# Side-chain changes at the interface between a minibinder and ribosome-binding factor A

The target is ribosome-binding factor A from Oscillospiraceae: MASTKIERLNEDIKRELISIVSQMKDPRLDCFLTIMRVETAPDLTNAKVHISVLEGDQACEDAIKALKKGQGFIRGELSKRLHIKRSPEFTFVKDEGAAYAQKINEILRNINKNDN

The starting design is a 72-residue minibinder: GDPVRDVLANHEANLRKFRRKMREAERAEREGRPPGPGQYTPEQLPTILPALRIRFAFMLQEAIEEDARLAQ

Co-folded model of the target and the binder:
Amino acid sequence: MASTKIERLNEDIKRELISIVSQMKDPRLDCFLTIMRVETAPDLTNAKVHISVLEGDQACEDAIKALKKGQGFIRGELSKRLHIKRSPEFTFVKDEGAAYAQKINEILRNINKNDN
Amino acid sequence: GDPVRDVLANHEANLRKFRRKMREAERAEREGRPPGPGQYTPEQLPTILPALRIRFAFMLQEAIEEDARLAQ
């Protein structure tokens, strides 16, 4: 099955966002953040970016606020790197992938429980 | 793109962050400084590594499945 134009764009945006976010200095982004998925609207004006943060829900919400505050920087860098006139407007949301999150939470809880 | 490469890039970025945080934690401990807000001790950081590996394994499995679908 061949990739669609939108699927290719989502992959390109995801790749560049990983790099761009790693350069940002906001302390709320100094967490173990992963960009899980990018979903661009068919008219290319908006994209939803699903993120996951190991440190938990509060850290994820703080990271989302930092990304929203930095949207101008993110969009400017993205337009430059992808050679497009206008980047989509990004909405950053928590990834709802519960299955692997449950496994991760169990590991973190069990390790912390081993002390008196 | 290449979904496997993107997963590797995500994991590599988190590993670089892990290594930096470990160096910072070890330096702070040598210098007698407590960890700052949002920072870890050298004893806490090894607990993060299994969690990073599970996330990586999950994303890698999804990428392999996506790559197989694209090849057909």

Every structure and binding outcome described here is predicted by computation, not measured.

The site centres on target strand residues L33 to M36 and S52, together with the hydrophobic loop residues F32 and L54. The binder's first helix runs from target E11 and I18 to the loop carrying target D30. Its second helix crosses the centre and meets the target helix bearing Y100, I104, I107 and I111. Each trial is made on, and compared with, the best design so far, called the parent. Residues belong to the binder unless marked as the target's.

## 1. R5K

R5K leaves predicted affinity about the same and is not kept. R5, in the first helix, lies near the like charge of target R15. Lysine moves out of steady contact with the target, but it is still positive and adds no favorable interaction.

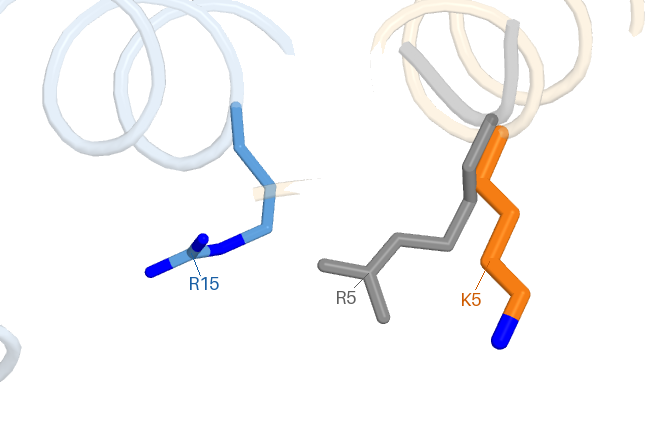
R5K beside target R15, with the old side chain in gray, the new one in orange and the target in blue. Each close-up shows one of several predicted models, with close polar atoms joined by dashes; a bond that most other predictions lack is treated as absent in the text.

## 2. I48G

I48G is predicted to weaken binding, so isoleucine stays. From the second helix, I48 rests against target F32, whereas glycine only grazes target L54. K17, I54 and R55 also lose contacts, which suggests that the branched side chain both covers the aromatic ring and steadies the surrounding interface.

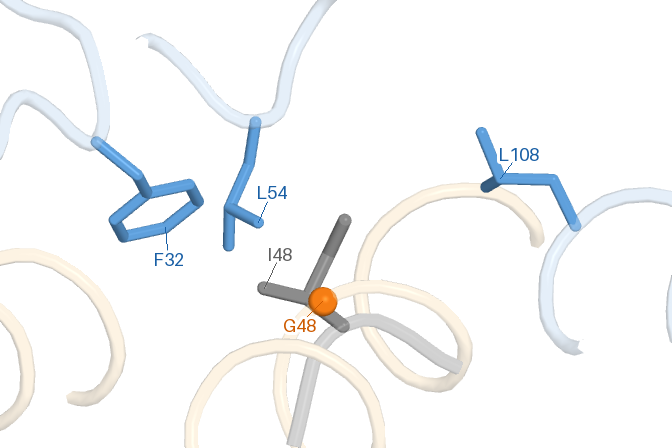
I48G with target F32, L54 and L108.

## 3. L52R+L70A+Q72V

The L52R+L70A+Q72V variant is expected to be a weaker binder and is dropped. In the parent, L52 nestles against target F32 and L54, while L70 and Q72 merely brush the target's N terminus. The variant cannot be placed reliably on the target. A charge in the hydrophobic centre is the likeliest cause, although the edits are not separated.

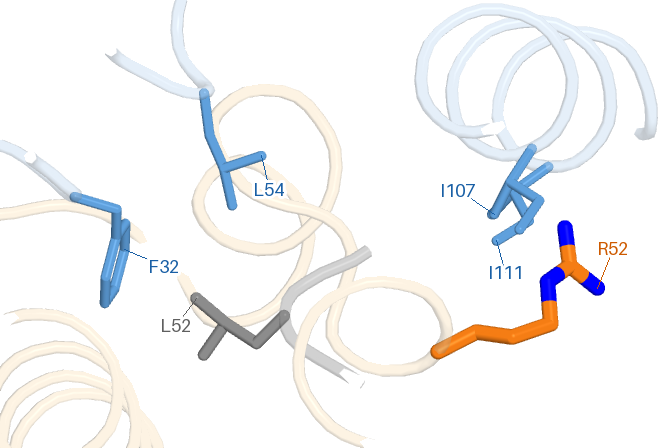
L52R laid onto the parent's pose, with target F32, L54, I107 and I111.

## 4. K17E

With K17E, predicted affinity falls, and the parent stands. K17, in the first helix, hydrogen-bonds to the backbone of target L29 and C31. Glutamate still touches target F32, but it cannot donate those bonds and brings a negative charge close to target D30. Further along the helix, N10 loses its hold on target I18, T34 and I35.

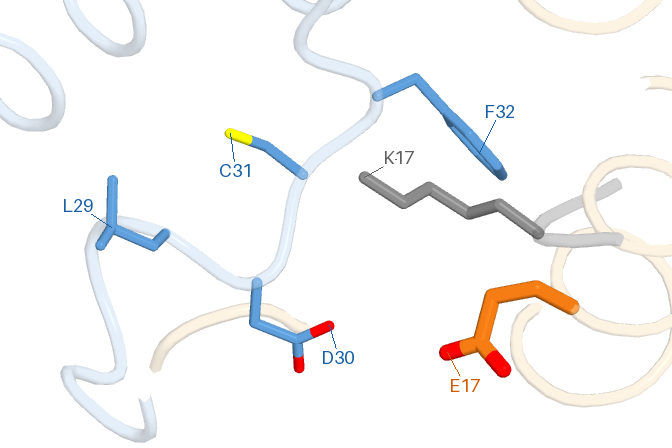
K17E with target L29, D30, C31 and F32.

## 5. A51E+L52F

A51E+L52F is expected to reduce affinity and is discarded. Both original residues contact target L54, and L52 also meets target F32. No dependable binding geometry emerges for the variant. Burying a carboxylate could be costly, as could crowding the patch with a larger ring, and either might account for the result.

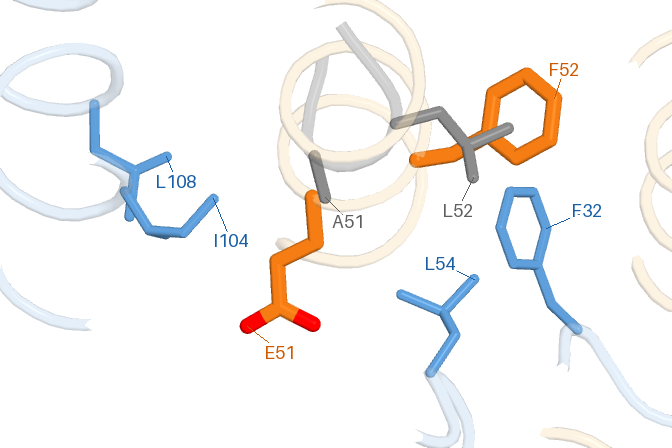
A51E+L52F with target F32, L54, I104 and L108.

## 6. K17G

K17G lowers predicted affinity, so lysine is retained. The variant's position on the target is uncertain. Since both glycine and glutamate do worse here, charge repulsion alone is an insufficient explanation. The shared cause is probably the loss of a long side chain that donates hydrogen bonds to the target loop.

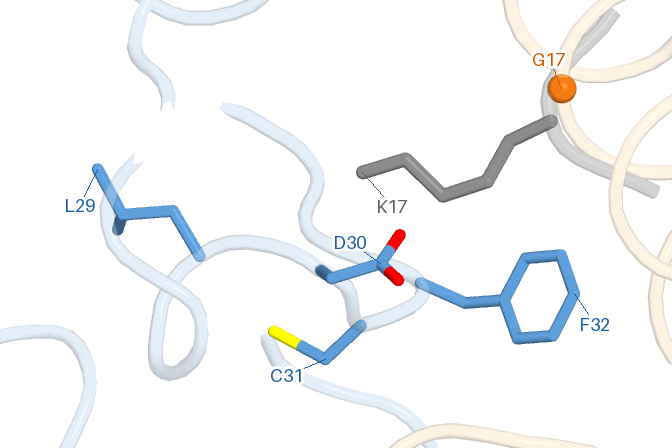
K17G laid onto the parent's pose, with target L29, D30, C31 and F32.

## 7. Q72A

Q72A makes no appreciable difference to predicted binding and is not adopted. The C-terminal glutamine only skims target M1, and alanine has no lasting partner, so this position seems to contribute little. A new contact between Q44 and target I111 brings no evident benefit.

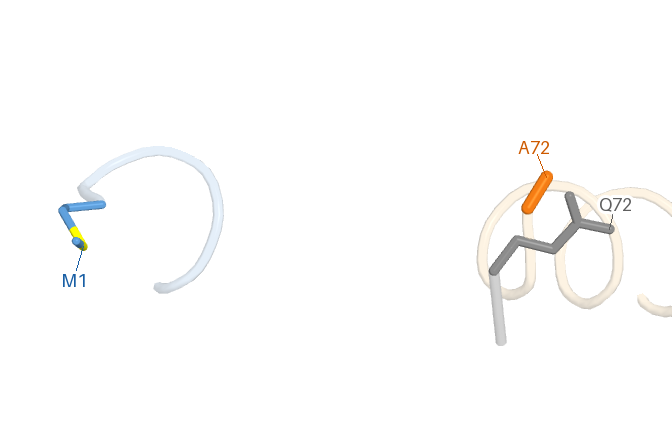
Q72A with target M1.

## 8. L70M

Predicted affinity holds level with L70M, and the parent is unchanged. Near the end of the second helix, leucine makes glancing contact with target M1 and S3, and methionine makes none that persists. Together with trial 7, this points toward L52R as the damaging edit in trial 3, though the terminal substitutions differ.

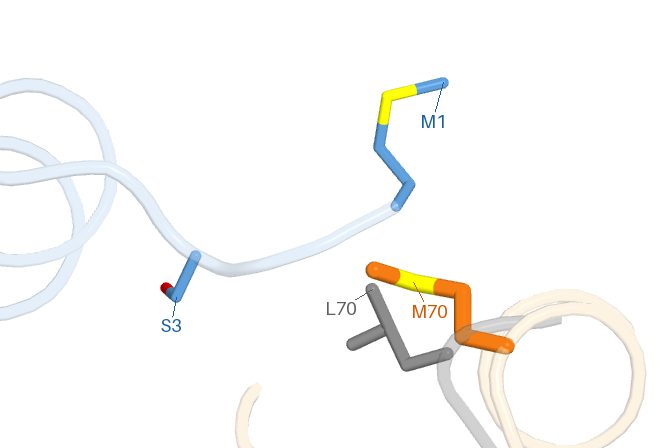
L70M with target M1 and S3.

## 9. F58Y

The F58Y variant is expected to bind about as well as the parent and is set aside. Either ring lies against target Y100, so the added hydroxyl appears tolerated but unnecessary. Additional contacts, from Q44 to target I111 and from R55 to target I104, do not alter the outcome.

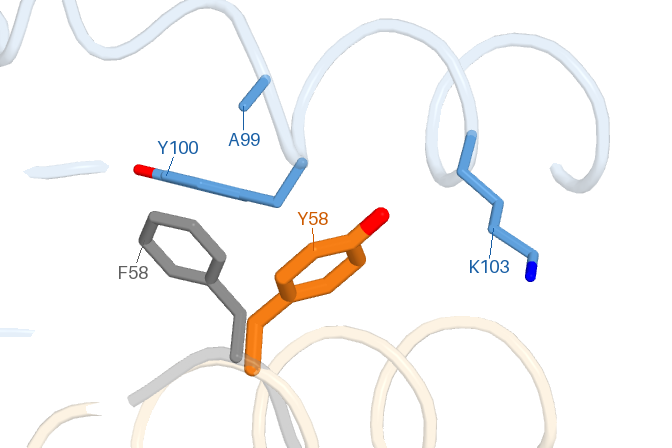
F58Y with target A99, Y100 and K103.

## 10. P3I+E26L+Q39E

P3I+E26L+Q39E has little effect on predicted affinity and is not carried forward. I3 gains contact with target E11, position 26 stays out of the interface, and position 39 loses a marginal approach to target D30. R55 reaches target M36, but N10 and N14 lose hydrogen bonds to the target backbone. The gains and losses may cancel.

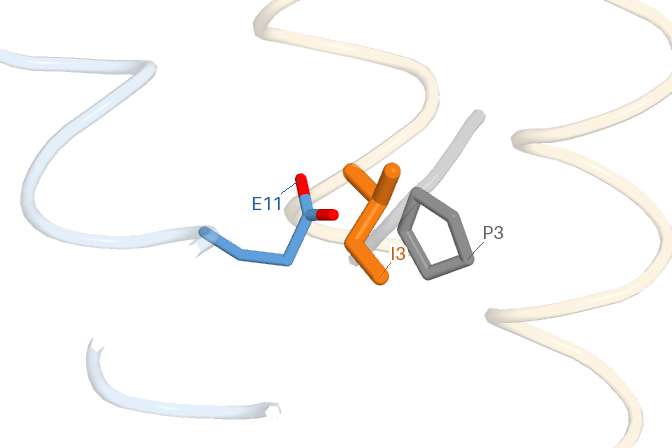
P3I with target E11.

## 11. G1H+N10L+M59D

G1H+N10L+M59D is predicted to weaken binding and is rejected. In the parent, the G1 backbone bonds to target E11, N10 bonds to the backbone of target I35, and M59 covers target T34 and M36. All these contacts disappear as the binder shifts, along with hydrogen bonds from N14 and K17, although R55 gains one to target Y100. Leucine's lack of a polar group and aspartate's short, charged side chain are both plausible causes, but no edit can be singled out.

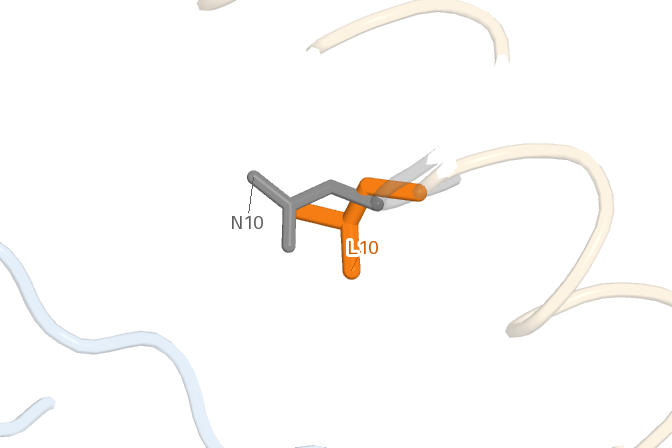
N10L, with the parent laid onto the new pose and no target residue near enough to draw.

## 12. D2P

D2P is expected to enhance affinity, and this variant becomes the parent. At the start of the first helix, aspartate hardly reaches target E11, whereas proline settles against it. Proline suits a helix's first turn and removes a negative charge near that glutamate, either of which may help. Elsewhere, E66 no longer sits close to target E11, and Y40, Q44 and I48 all gain contact with target I111.

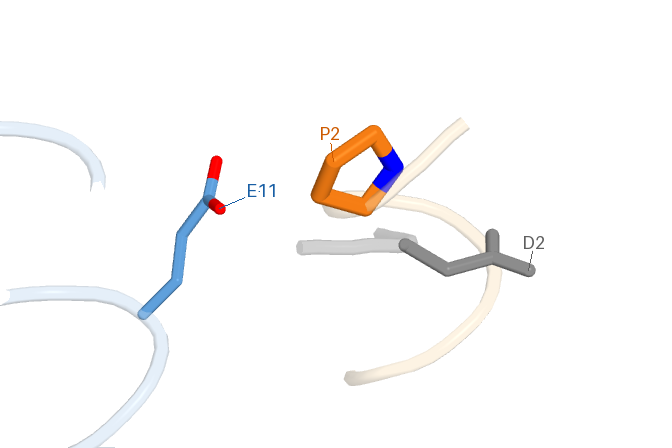
D2P with target E11.

## 13. I54V

I54V is predicted neither to strengthen nor to weaken binding appreciably, so the D2P parent remains. Valine preserves isoleucine's packing against target K103 and I104, although Y40 loses touch with target I111. The smaller branched side chain apparently suffices at this second-helix position.

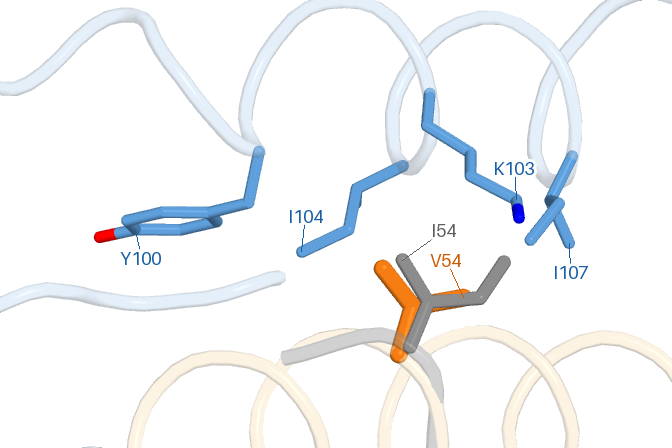
I54V with target Y100, K103, I104 and I107.

## 14. A9K+L52Q

With A9K+L52Q, predicted affinity falls sharply, and neither edit is kept. The parent's A9 sits against target I18, and L52 against target F32 and L54. The variant finds no convincing bound arrangement. Both edits put polar groups where nonpolar side chains meet hydrophobic partners, so either or both could be responsible.

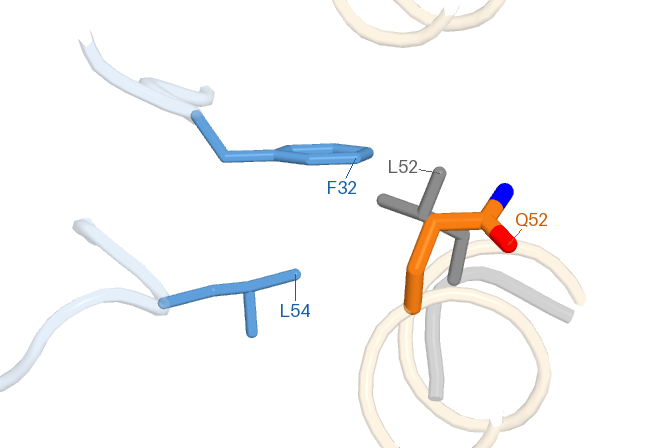
L52Q with target F32 and L54.

## 15. D6N+A13V

The D6N+A13V variant is expected to be a much stronger binder and takes over as parent. Both edits lie in the first helix. D6 leans on target K14, whereas N6 also contacts target R15 and I18 and hydrogen-bonds to both the side chain and backbone of target E11. Unlike a carboxylate, the neutral amide can donate such bonds. V13, meanwhile, packs against target S22, which alanine scarcely reaches. Both changes plausibly help, despite lost packing of K17 on target C31 and of I48 on target I111.

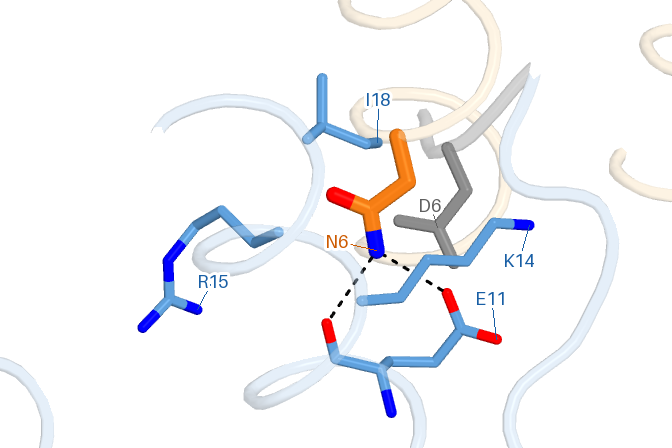
D6N with target E11, K14, R15 and I18.

## 16. P50W+R55Y

P50W+R55Y leaves expected affinity essentially unchanged and is not retained. Tryptophan turns proline's faint contact with target I107 into fuller packing. Tyrosine preserves arginine's hydrogen bond to target S52 and its contacts with target L54 and Y100, while trading a bond to target T34 for contact with target I104. Position 55 may therefore not need a charge, although W50 could be masking a loss.

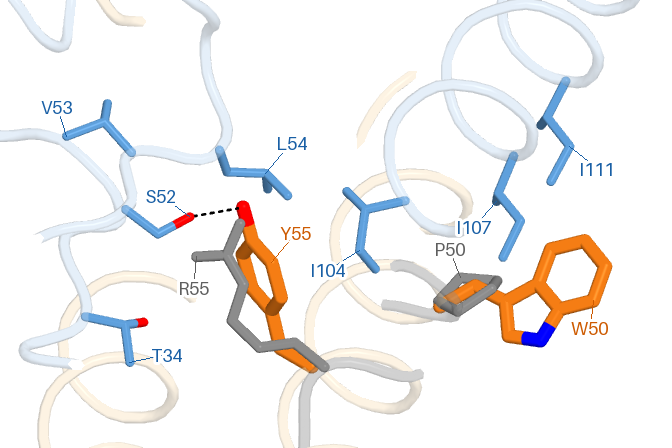
P50W+R55Y with target T34, S52, L54, I104 and I107.

## 17. R20T+K21Y+L52P

R20T+K21Y+L52P is predicted to weaken binding greatly, so the parent stays. R20 and K21 both form salt bridges with target D30, which their replacements cannot make. Proline removes leucine from target F32 and L54 and may also distort the second helix. With no trustworthy model of the variant complex, these effects cannot be disentangled.

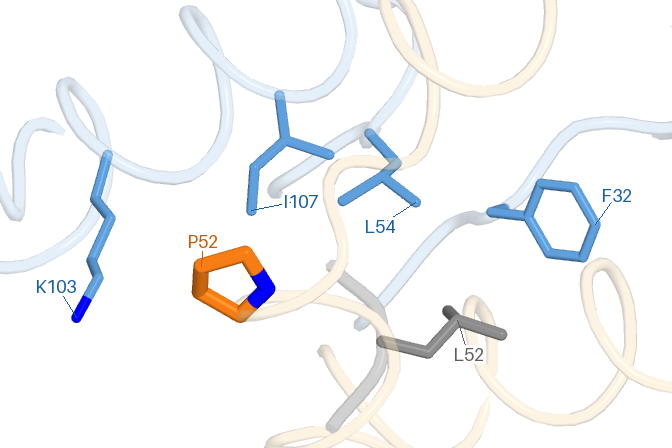
L52P laid onto the parent's pose, with target F32, L54, K103 and I107.

## 18. N14G+R69Y

N14G+R69Y is expected to reduce affinity substantially and is dropped. N14 touches target F32 and hydrogen-bonds to target T34 and the backbone of target L33, whereas glycine only grazes the ring and may loosen the helix. Y69 forfeits arginine's salt bridge with target E7. A9, K17 and K21 also lose packing, which new contacts from the two lysines apparently fail to offset. Either edit could contribute.

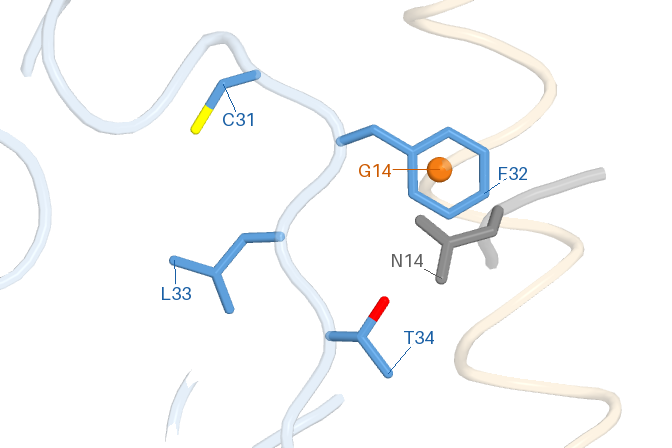
N14G with target C31, F32, L33 and T34.

## 19. N10Q+T47N+P50E

Predicted affinity rises with N10Q+T47N+P50E, and all three edits are kept. Q10 retains asparagine's contacts with target I18, T34 and I35, and its longer side chain adds a hydrogen bond to the backbone of target L33. N14 gives up its own bond to that residue, and N6 and A9 lose contact with target I18. In the second helix, N47 and E50 rest on target I107, which their predecessors only brush, and I48 regains target I111. The benefit could come from either helix.

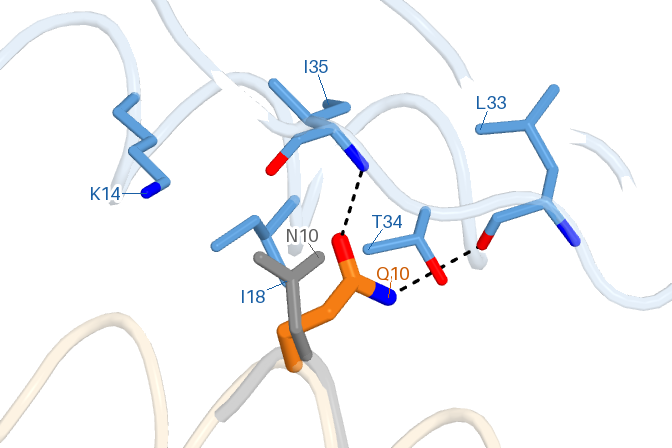
N10Q with target K14, I18, L33, T34 and I35.

## The resulting design

The best design overall carries D2P+D6N+N10Q+A13V+T47N+P50E. Its interface is modelled with confidence, and it is expected to be a far stronger binder than the starting design.

Its sequence is: GPPVRNVLAQHEVNLRKFRRKMREAERAEREGRPPGPGQYTPEQLPNILEALRIRFAFMLQEAIEEDARLAQ

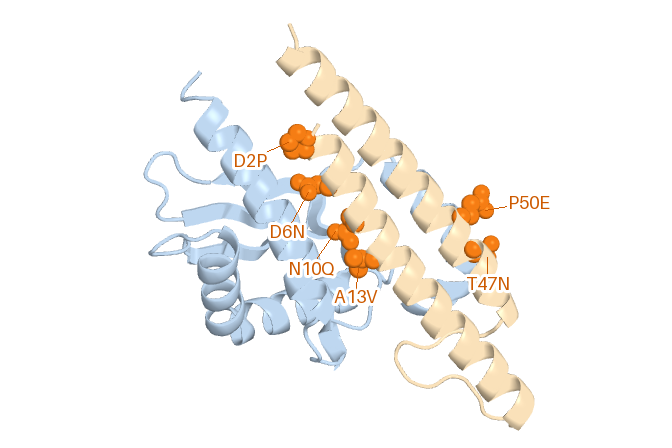
The final complex, with the target in pale blue, the binder in pale orange and side chains that differ from the start as orange spheres.

## What the target wants from a binder

The predictions favor a hydrophobic centre, with I48, A51 and L52 covering target F32 and L54. Glycine at 48 is disfavored, as is every variant that replaces L52, though each of those carries other edits. Around this centre, the models accept isoleucine or valine at 54 and phenylalanine or tyrosine at 58. They retain a long hydrogen-bonding side chain at 55 and methionine at 59.

Along the first helix, the predictions favor hydrogen-bond donors: amides at 6, 10 and 14 for target E11 and the target strand from L33 to I35, and lysine at 17 for the target loop backbone. Basic residues at 20 and 21 complement target D30, while proline at 2 and valine at 13 add compact packing. Of these first-helix preferences, only those at 2 and 17 rest on single edits.

The changes to avoid, on these predictions, are acidic residues facing target E11 or D30, polar or charged groups in the hydrophobic centre, and glycine in place of an interface side chain. The single edits at peripheral positions 5, 70 and 72 have little effect on predicted affinity.